# A nanobody against tropinone reductase I

The target is tropinone reductase I, a plant enzyme of tropane alkaloid biosynthesis. The sequence used here may represent only part of the protein.

Target sequence: MAQEGNGNSSRCSSHNGDNGNRWSLQGMTALVTGGTKGIGHAVVEELARLGATVYTCSRNEAEINECLKDWKSKGFRVAGSACDVSSKSEREKLMFAVSSVFHGKLNILVSLTRP

Starting nanobody: QVQLVESGGGLVQAGGSLRLSCAVSGRTFSTLDMGWFRQAPGKEREFVAGISRDDGSTYVADSAKGRFTISRDNAKNSVYLQMDSLKPEDTALYYCAALDIYFTEIQRDPSLYSYWGQGTQVTVSS

Structure prediction before any mutation:
């Protein structure tokens, strides 16, 4: 009963996953606000695991640096900076940085802050 | 806020060596990636070398690979560029730059660096 063969029940394949088909976000860019805790943290990790390049932010600079250091050790392509998204000037700086990093091409936006 | 002050430039003969220093103040140095850039007369500013805030990993541009070494000393809030086997084509104004955005890879695009020194001149004579 332990025939774990290469099943080709698949929807999409990538070159690094030839034994199965998984959706890939390779080449996609994403901004996730509030990515150091809770749902935001999980979203950053899942997007990066699928191959996206992710930019994230939070108000707490120490948390950003700790999360990014951890993600770097996991091989994820993530960038981040401190940003209080309730501040207009900080949001403007964030969007400039995101645009520069992604060369003006943002594919995915996940905003997890502020009613 | 953040201030970057370069030193160590000067006139040197081809084949010689120089060590550039950049002292950083006004922000926690350990949260900055650091880079050296240069600009020769009539040319665009180009990346020379970068060093990561965390593990001290480095990247050196192909034109300087094997001849230049970047290092950092977190206790002195300083970054250094050791330049050996200098060539006349290394003549340029050398800038220290700091990057506060955390990237998992060393960034070579000058537009991403938020803080810049005033530069120190390196002149290599034949």
């Amino acid at each position: 009963m332990a025939q774990e063969g290469n099943g080709n029940s698949s929807r999409c394949s990538s070159h690094n996953g030839d034994n199965g088909n998984r959706w890939s976000l390779q080449g996609m860019t994403a901004l996730v606000t509030g990515g150091t805790k809770g749902i935001g943290h999980a979203v950053v990790e899942e997007l990066a695991r699928l191959g996206a390049t992710v930019y994230t932010c939070s108000r707490n600079e120490a948390e950003i640096n700790e999360c990014l250091k951890d993600w770097k050790s996991k091989g994820f392509r993530v960038a981040g900076s401190a940003c209080d998204v309730s501040s207009k000037s900080e949001r403007e700086k964030l969007m400039f940085a995101v645009s520069s990093v992604f060369h003006g091409k943002l594919n995915i936006l996940v905003s997890l802050t502020r009613p | 806020q953040v201030q970057l002050v370069e030193s160590g430039g000067g006139l040197v003969q081809a084949g010689g060596s120089l060590r550039l220093s950049c002292a950083v103040s006004g922000r926690t140095f350990s949260t900055l990636d650091m880079g050296w850039f240069r600009q020769a007369p009539g040319k665009e500013r180009e990346f020379v070398a970068g060093i990561s805030r965390d593990d001290g990993s480095t990247y050196v541009a192909d034109s300087a690979k094997g001849r230049f070494t970047i290092s950092r000393d977190n206790a002195k809030n300083s970054v250094y560029l050791q330049m050996d086997s200098l060539k006349p084509e290394d003549t340029a104004l050398y800038y220290c730059a700091a990057l506060d955005i955390y990237f998992t890879e060393i960034q070579r695009d000058p537009s991403l660096y938020s803080y810049w020194g005033q530069g120190t001149q390196v002149t290599v004579s034949s």

The target site combines helix and strand. One helical stretch presents Glu61, Asn65, Leu68, Lys69 and Lys72. Beside it lie a strand bearing Tyr55 and another running from Arg77 to Gly80, with Ala97, Ser100 and Val101 on a further helix.

The nanobody's CDR1 and CDR2 loops meet the first helix, largely through polar contacts, while CDR3 pairs with the target's backbone at Val78 and Gly80. Numbering is sequential along each chain, not by an antibody scheme, and every swap is in the binder. All structures and outcomes here come from computer prediction, with no laboratory measurement behind them. Each trial is compared with the running best, initially the starting nanobody.

## Trial 1: positions 101 and 105

Swapping Ile101 to Leu and Glu105 to Asp is predicted to be deleterious. In CDR3, Ile101 rests against target Tyr55, while Glu105 only grazes target Arg77. Leucine moves the side chain's branch point and aspartate shortens the acid's reach. The variant has no reliable pose, so neither change can be singled out.

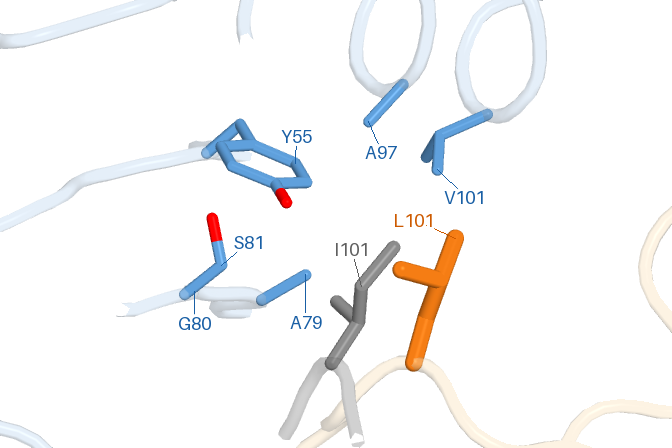
Ile101 to Leu near target Tyr55, Ala79 and Val101, with the old side chain gray, the new one orange and target residues blue. These views use one predicted model apiece and draw its polar contacts as dashes; the text goes by what most predictions agree on, which may be fewer bonds.

## Trial 2: positions 101 and 102

With Ile101 to Thr and Tyr102 to Leu, predicted binding is weaker. Tyr102 lies against target Asn65 and Leu68, and its backbone hydrogen-bonds to target Gly80. The swaps remove that ring and bring a hydroxyl into the nonpolar contact at 101. Either could loosen the loop, but the variant's placement is too uncertain to tell.

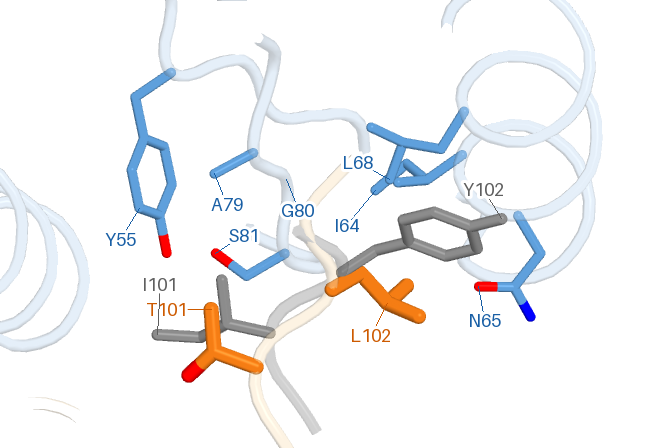
Tyr102 to Leu and Ile101 to Thr, with target Tyr55, Asn65, Leu68 and Gly80.

## Trial 3: position 101

Ile101 to Val, alone, is predicted to be deleterious. Valine keeps isoleucine's branching next to the backbone but is one carbon shorter. No dependable pose emerges, though the result suggests that this carbon helps fill the space against target Tyr55.

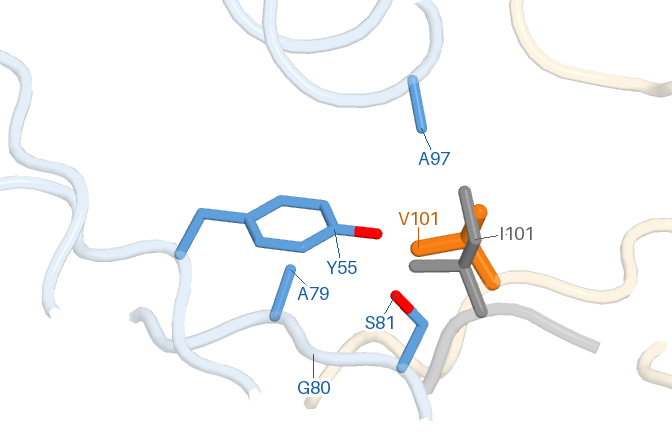
Ile101 to Val beside target Tyr55, Ala79 and Ala97.

## Trial 4: positions 101 and 104

Combining Ile101 to Leu with Thr104 to Ile makes predicted binding much weaker. Thr104 in CDR3 touches target Lys72 and Val78, pairs backbones with Val78, and hydrogen-bonds to the backbone of target Phe76. Isoleucine has no hydroxyl to offer there. That may explain a larger loss than in trial 1, although the new contacts cannot be established.

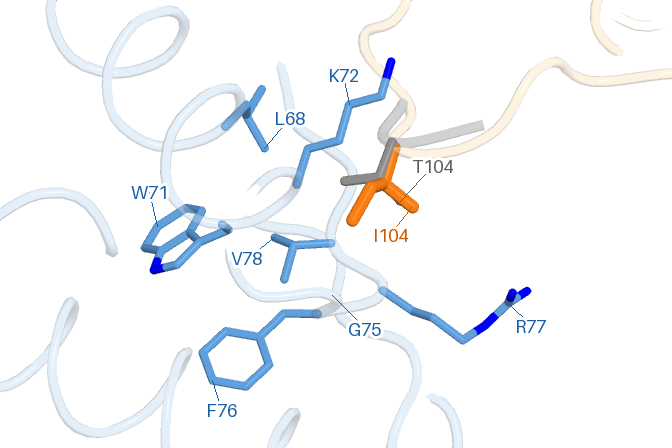
Thr104 to Ile among target Lys72, Phe76 and Val78.

## Trial 5: position 101

Predicted binding weakens when the only swap is Ile101 to Tyr. A ring might seem a natural partner for target Tyr55, yet the model cannot place this variant with confidence. Since smaller valine also falls short, the site probably selects for shape more than for size.

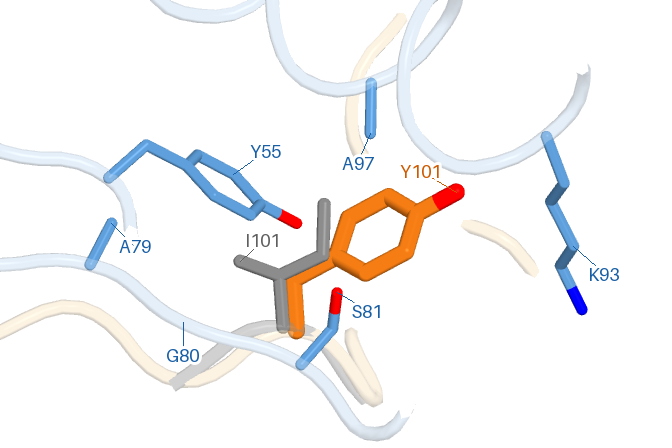
Ile101 to Tyr near target Tyr55, Lys93 and Ala97.

## Trial 6: positions 101 and 104

Ile101 to Ser together with Thr104 to Ala is predicted to be strongly deleterious. Serine gives up most of the nonpolar surface that meets target Tyr55, and alanine lacks the hydroxyl that reaches the target's backbone. The pose is unresolved, and either loss could contribute.

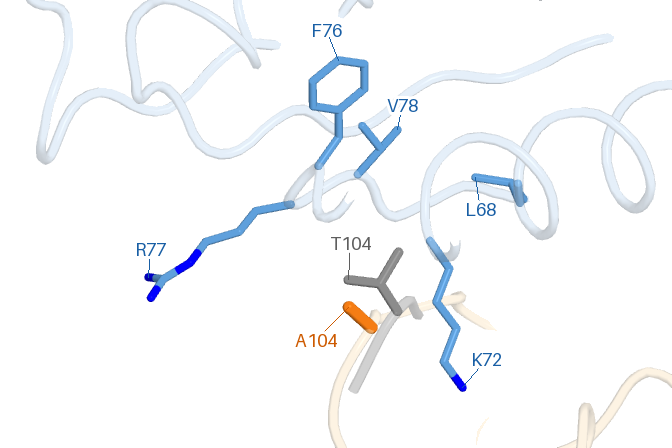
Thr104 to Ala, with target Lys72, Phe76 and Val78.

## Trial 7: positions 54 and 104

The pair Asp54 to Arg and Thr104 to His sharply weakens predicted binding. Asp54 in CDR2 sits against target Lys69, so arginine would bring like charges together. Histidine is much bulkier than the threonine lodged by target Val78. Repulsion and crowding are both plausible, but no trustworthy structure separates them.

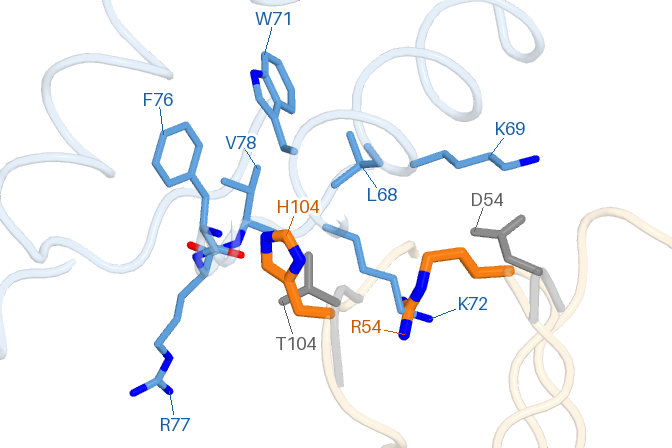
Thr104 to His and Asp54 to Arg, laid onto the earlier design's pose, with target Lys69, Lys72 and Val78.

## Trial 8: positions 31 and 102

Swapping Thr31 to Val and Tyr102 to Phe is predicted to be beneficial. In CDR1, Val31 makes fuller contact with target Glu61, which threonine only brushes. Phe102 keeps the backbone bond to target Gly80 and lies against target Leu68 and Lys69, where tyrosine meets Asn65 and Leu68. Each swap removes a hydroxyl while roughly preserving shape, which may ease burial against the helix. Their separate contributions are unknown, and both enter the running best.

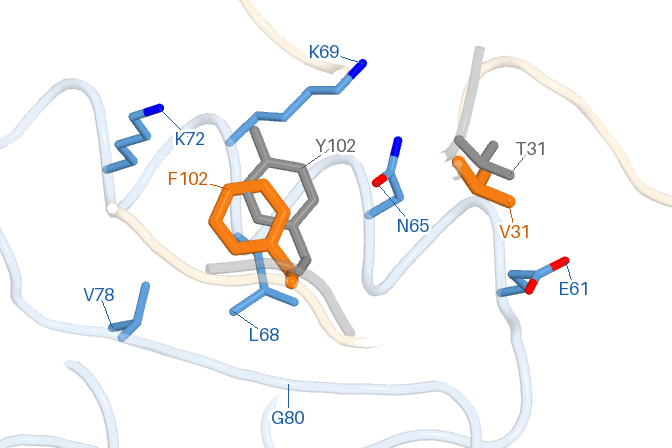
Tyr102 to Phe and Thr31 to Val, with target Glu61, Leu68, Lys69 and Gly80.

## Trial 9: positions 101 and 102

With Ile101 to Tyr and Phe102 to Val, predicted binding is far weaker. Tyrosine at 101 is already unfavorable in the starting design, and valine at 102 is probably too short to cover target Leu68 and Lys69 as the ring does. The variant settles into no clear pose.

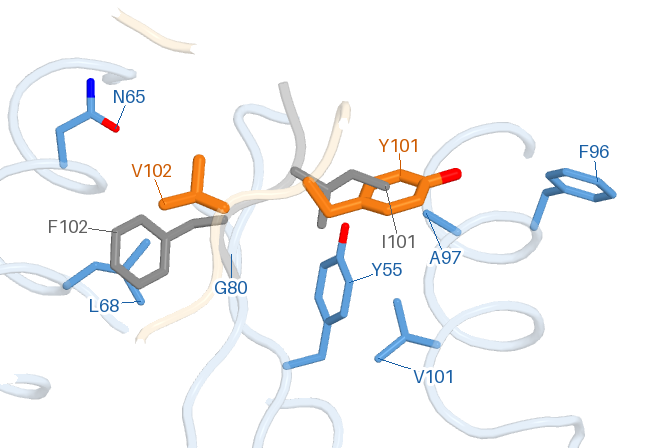
Phe102 to Val and Ile101 to Tyr, with target Tyr55, Leu68 and Gly80.

## Trial 10: positions 53 and 112

Arg53 to Leu combined with Leu112 to Arg is predicted to be highly deleterious. Arg53 in CDR2 hydrogen-bonds to target Asn65, which a leucine side chain cannot do. Leu112 in CDR3 has only a glancing contact with target Ser100, but arginine would put a charge near target Val101. With the pose in doubt, the cost cannot be apportioned.

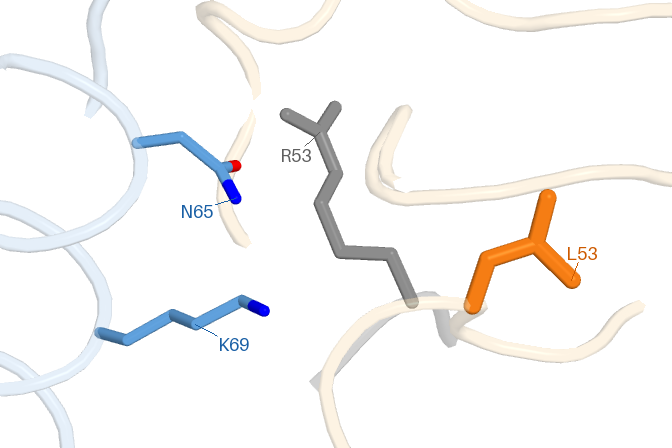
Arg53 to Leu, laid onto the earlier design's pose, beside target Asn65 and Lys69.

## Trial 11: positions 101 and 102

Making both Ile101 to Leu and Phe102 to Leu leaves predicted binding much weaker. The side chains facing target Tyr55 and Leu68 remain nonpolar, yet no convincing complex forms in the model. Hydrophobic character alone appears insufficient for this pair of positions.

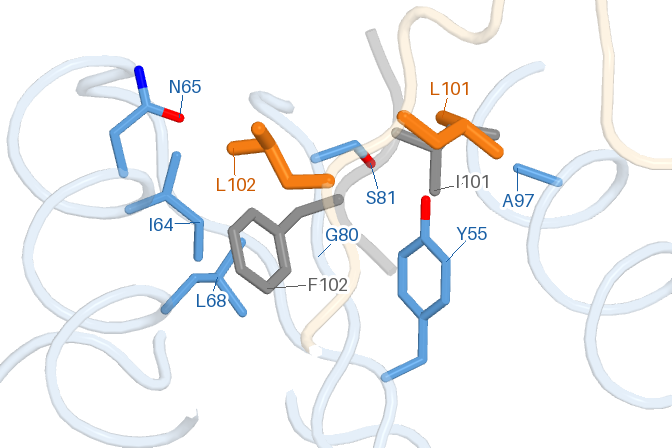
Phe102 to Leu and Ile101 to Leu, with target Tyr55, Leu68 and Gly80.

## Trial 12: positions 101 and 112

Ile101 to Leu with Leu112 to Arg is predicted to be strongly deleterious. One swap reshapes the contact with target Tyr55, and the other adds charge near target Ser100. The docking is again uncertain. Both swaps appear in earlier unfavorable pairs, but neither is tested alone.

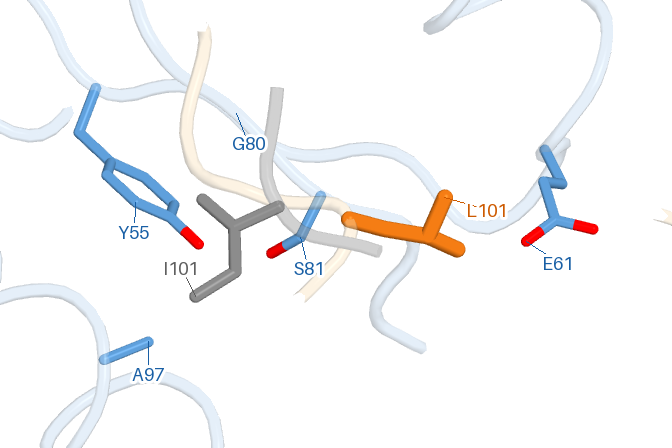
Ile101 to Leu, laid onto the earlier design's pose, near target Tyr55, Gly80 and Ala97.

## Trial 13: positions 27 and 101

Predicted binding falls steeply with Arg27 to Ile and Ile101 to Val. Arg27 in CDR1 forms a salt bridge with target Glu61, which uncharged isoleucine cannot maintain, and valine offers less surface to target Tyr55. The variant's own contacts remain undetermined.

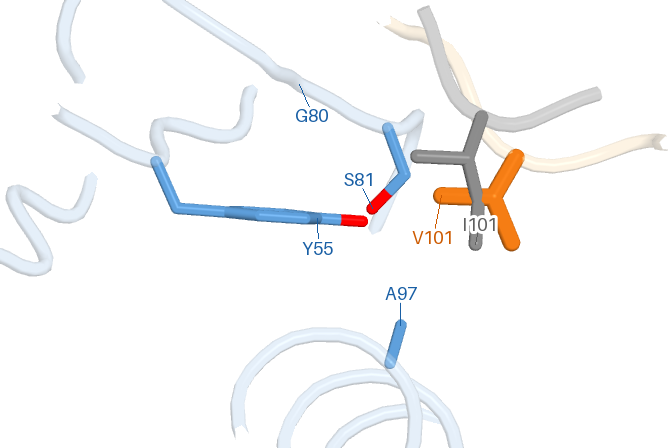
Ile101 to Val, with target Tyr55, Ser81 and Ala97.

## Trial 14: position 101

Ile101 to Val, now alone on the design carrying Val31 and Phe102, is predicted to be deleterious. Valine still touches target Tyr55, and binder Asp100 gains a salt bridge with target Lys93. These contacts do not explain the decline, though a looser fit might. The loss is smaller than in trial 13, suggesting that Arg27 does useful work.

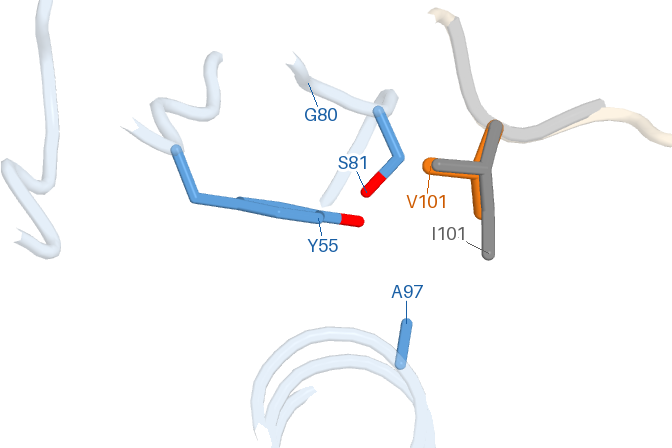
Ile101 to Val next to target Tyr55, Gly80 and Ala97.

## Trial 15: positions 100 and 105

With Asp100 to Val and Glu105 to Trp, predicted binding is stronger. Neither CDR3 acid holds a lasting target contact in the running best, and Val100 makes none either. Trp105, however, spreads over target Thr53, Arg77 and Val78, where a broad ring can cover the strands and the long arginine side chain. This added packing is a plausible cause, but Val100 could also act through loop shape or charge. Both swaps are carried forward.

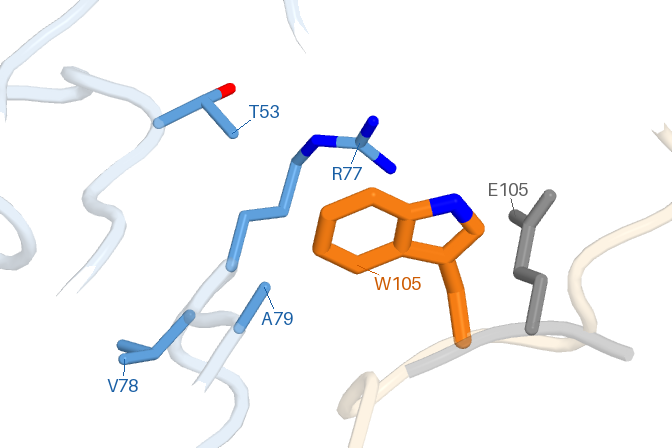
Glu105 to Trp, with target Thr53, Arg77 and Val78.

## Trial 16: position 104

On its own, Thr104 to Ile is predicted to be strongly deleterious. Isoleucine still touches target Lys72 and Val78, and trades target Trp71 for Arg77. The hydrogen bonds to the target backbone at Phe76 and Val78 all disappear, including the backbone pairing. Binder Ser52 and Ser57 also lose their bonds to target Lys72.

New packing elsewhere, such as binder Ile101 against target Ala97, does not compensate. Threonine's small size and hydroxyl appear to keep CDR3 seated on the strand.

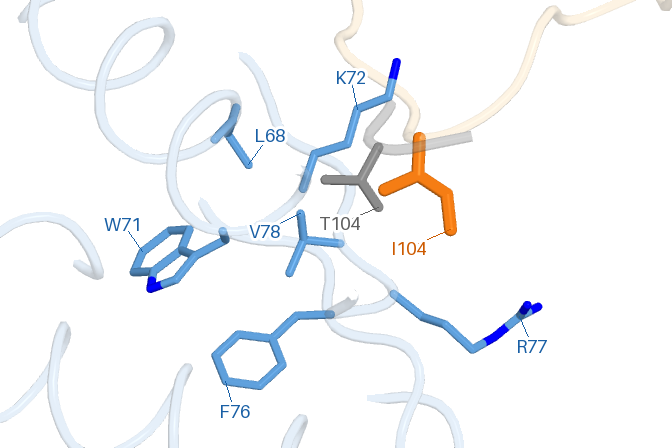
Thr104 to Ile amid target Trp71, Lys72, Phe76, Arg77 and Val78.

## Trial 17: position 57

Ser57 to Glu makes predicted binding much stronger. In CDR2, serine's hydrogen bond to target Lys72 becomes a salt bridge, while binder Ser52 loses its bond to that lysine. Glutamate's reach and negative charge probably suit the lysine better. Binder Phe102 also shifts from target Leu68 and Lys69 toward Glu61, Ile64 and Gly80, so repacking may contribute. Glu57 joins the running best.

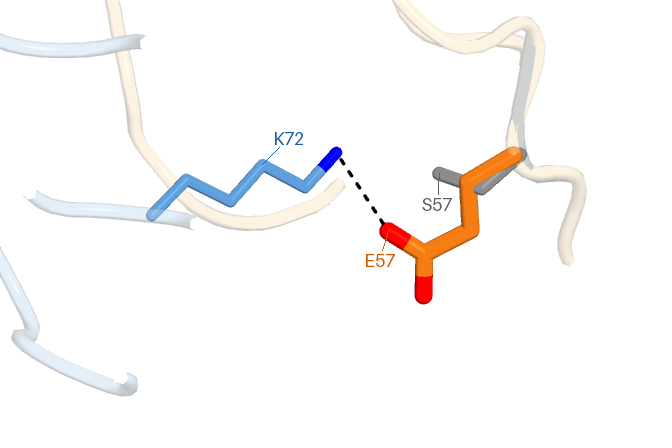
Ser57 to Glu beside target Lys72.

## Trial 18: positions 57 and 102

Glu57 to Trp together with Phe102 to Arg is predicted to be highly deleterious. Trp57 leans on target Lys72 but cannot form the salt bridge. Arg102 keeps the backbone bond to target Gly80 and touches target Asn65 and Leu68, but loses the ring's packing on Glu61, Ile64 and Gly80. Both positions stay in contact, apparently with less suitable chemistry, and their costs cannot be separated.

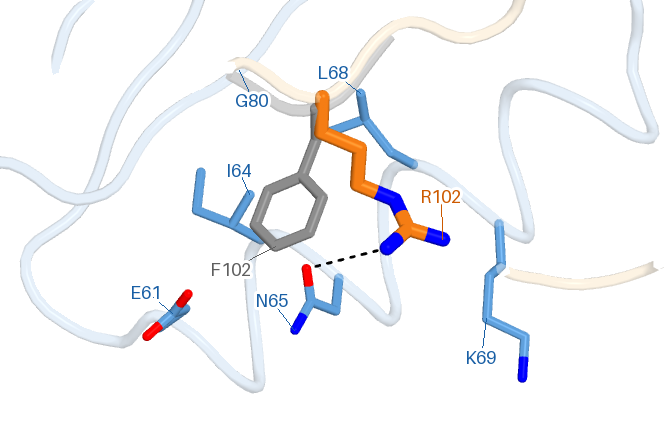
Phe102 to Arg, with target Glu61, Ile64, Asn65, Leu68 and Gly80.

## The resulting design

The overall best is the design from trial 17, carrying Thr31 to Val, Ser57 to Glu, Asp100 to Val, Tyr102 to Phe and Glu105 to Trp. Its interface is modelled with confidence, and its predicted binding is far stronger than that of the start.

Final nanobody: QVQLVESGGGLVQAGGSLRLSCAVSGRTFSVLDMGWFRQAPGKEREFVAGISRDDGETYVADSAKGRFTISRDNAKNSVYLQMDSLKPEDTALYYCAALVIFFTWIQRDPSLYSYWGQGTQVTVSS

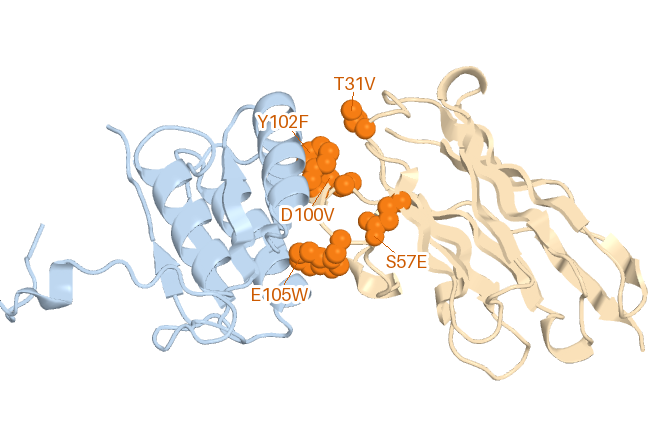
The whole final complex, with the target pale blue, the binder pale orange and side chains that differ from the start as orange spheres.

## What this target wants

The predictions favor a CDR3 that pairs with the target's backbone at Val78 and Gly80 and has closely fitted side chains. Position 101 favors isoleucine against target Tyr55, and position 104 favors threonine for its hydrogen bonds to the target backbone. Phenylalanine at 102 and tryptophan at 105 supply broad packing surfaces, although each arrives with a second swap. Binder Phe103, which is never varied, covers target Ala79 and Val101, with binder Leu112 alongside.

Along the helix, the predictions favor complementary polar groups. Binder Asp55 and Glu57 pair with target Lys72, and Glu57 gives the clearest single gain. Binder Arg27 pairs with target Glu61, Arg53 bonds to target Asn65, and Asp54 lies against target Lys69.

The swaps to avoid, on these predictions, are those that shrink or reshape Ile101 or replace Thr104. Evidence from paired swaps also argues against losing the ring at 102, removing the charges that face the helix, or placing arginine at 54 or 112.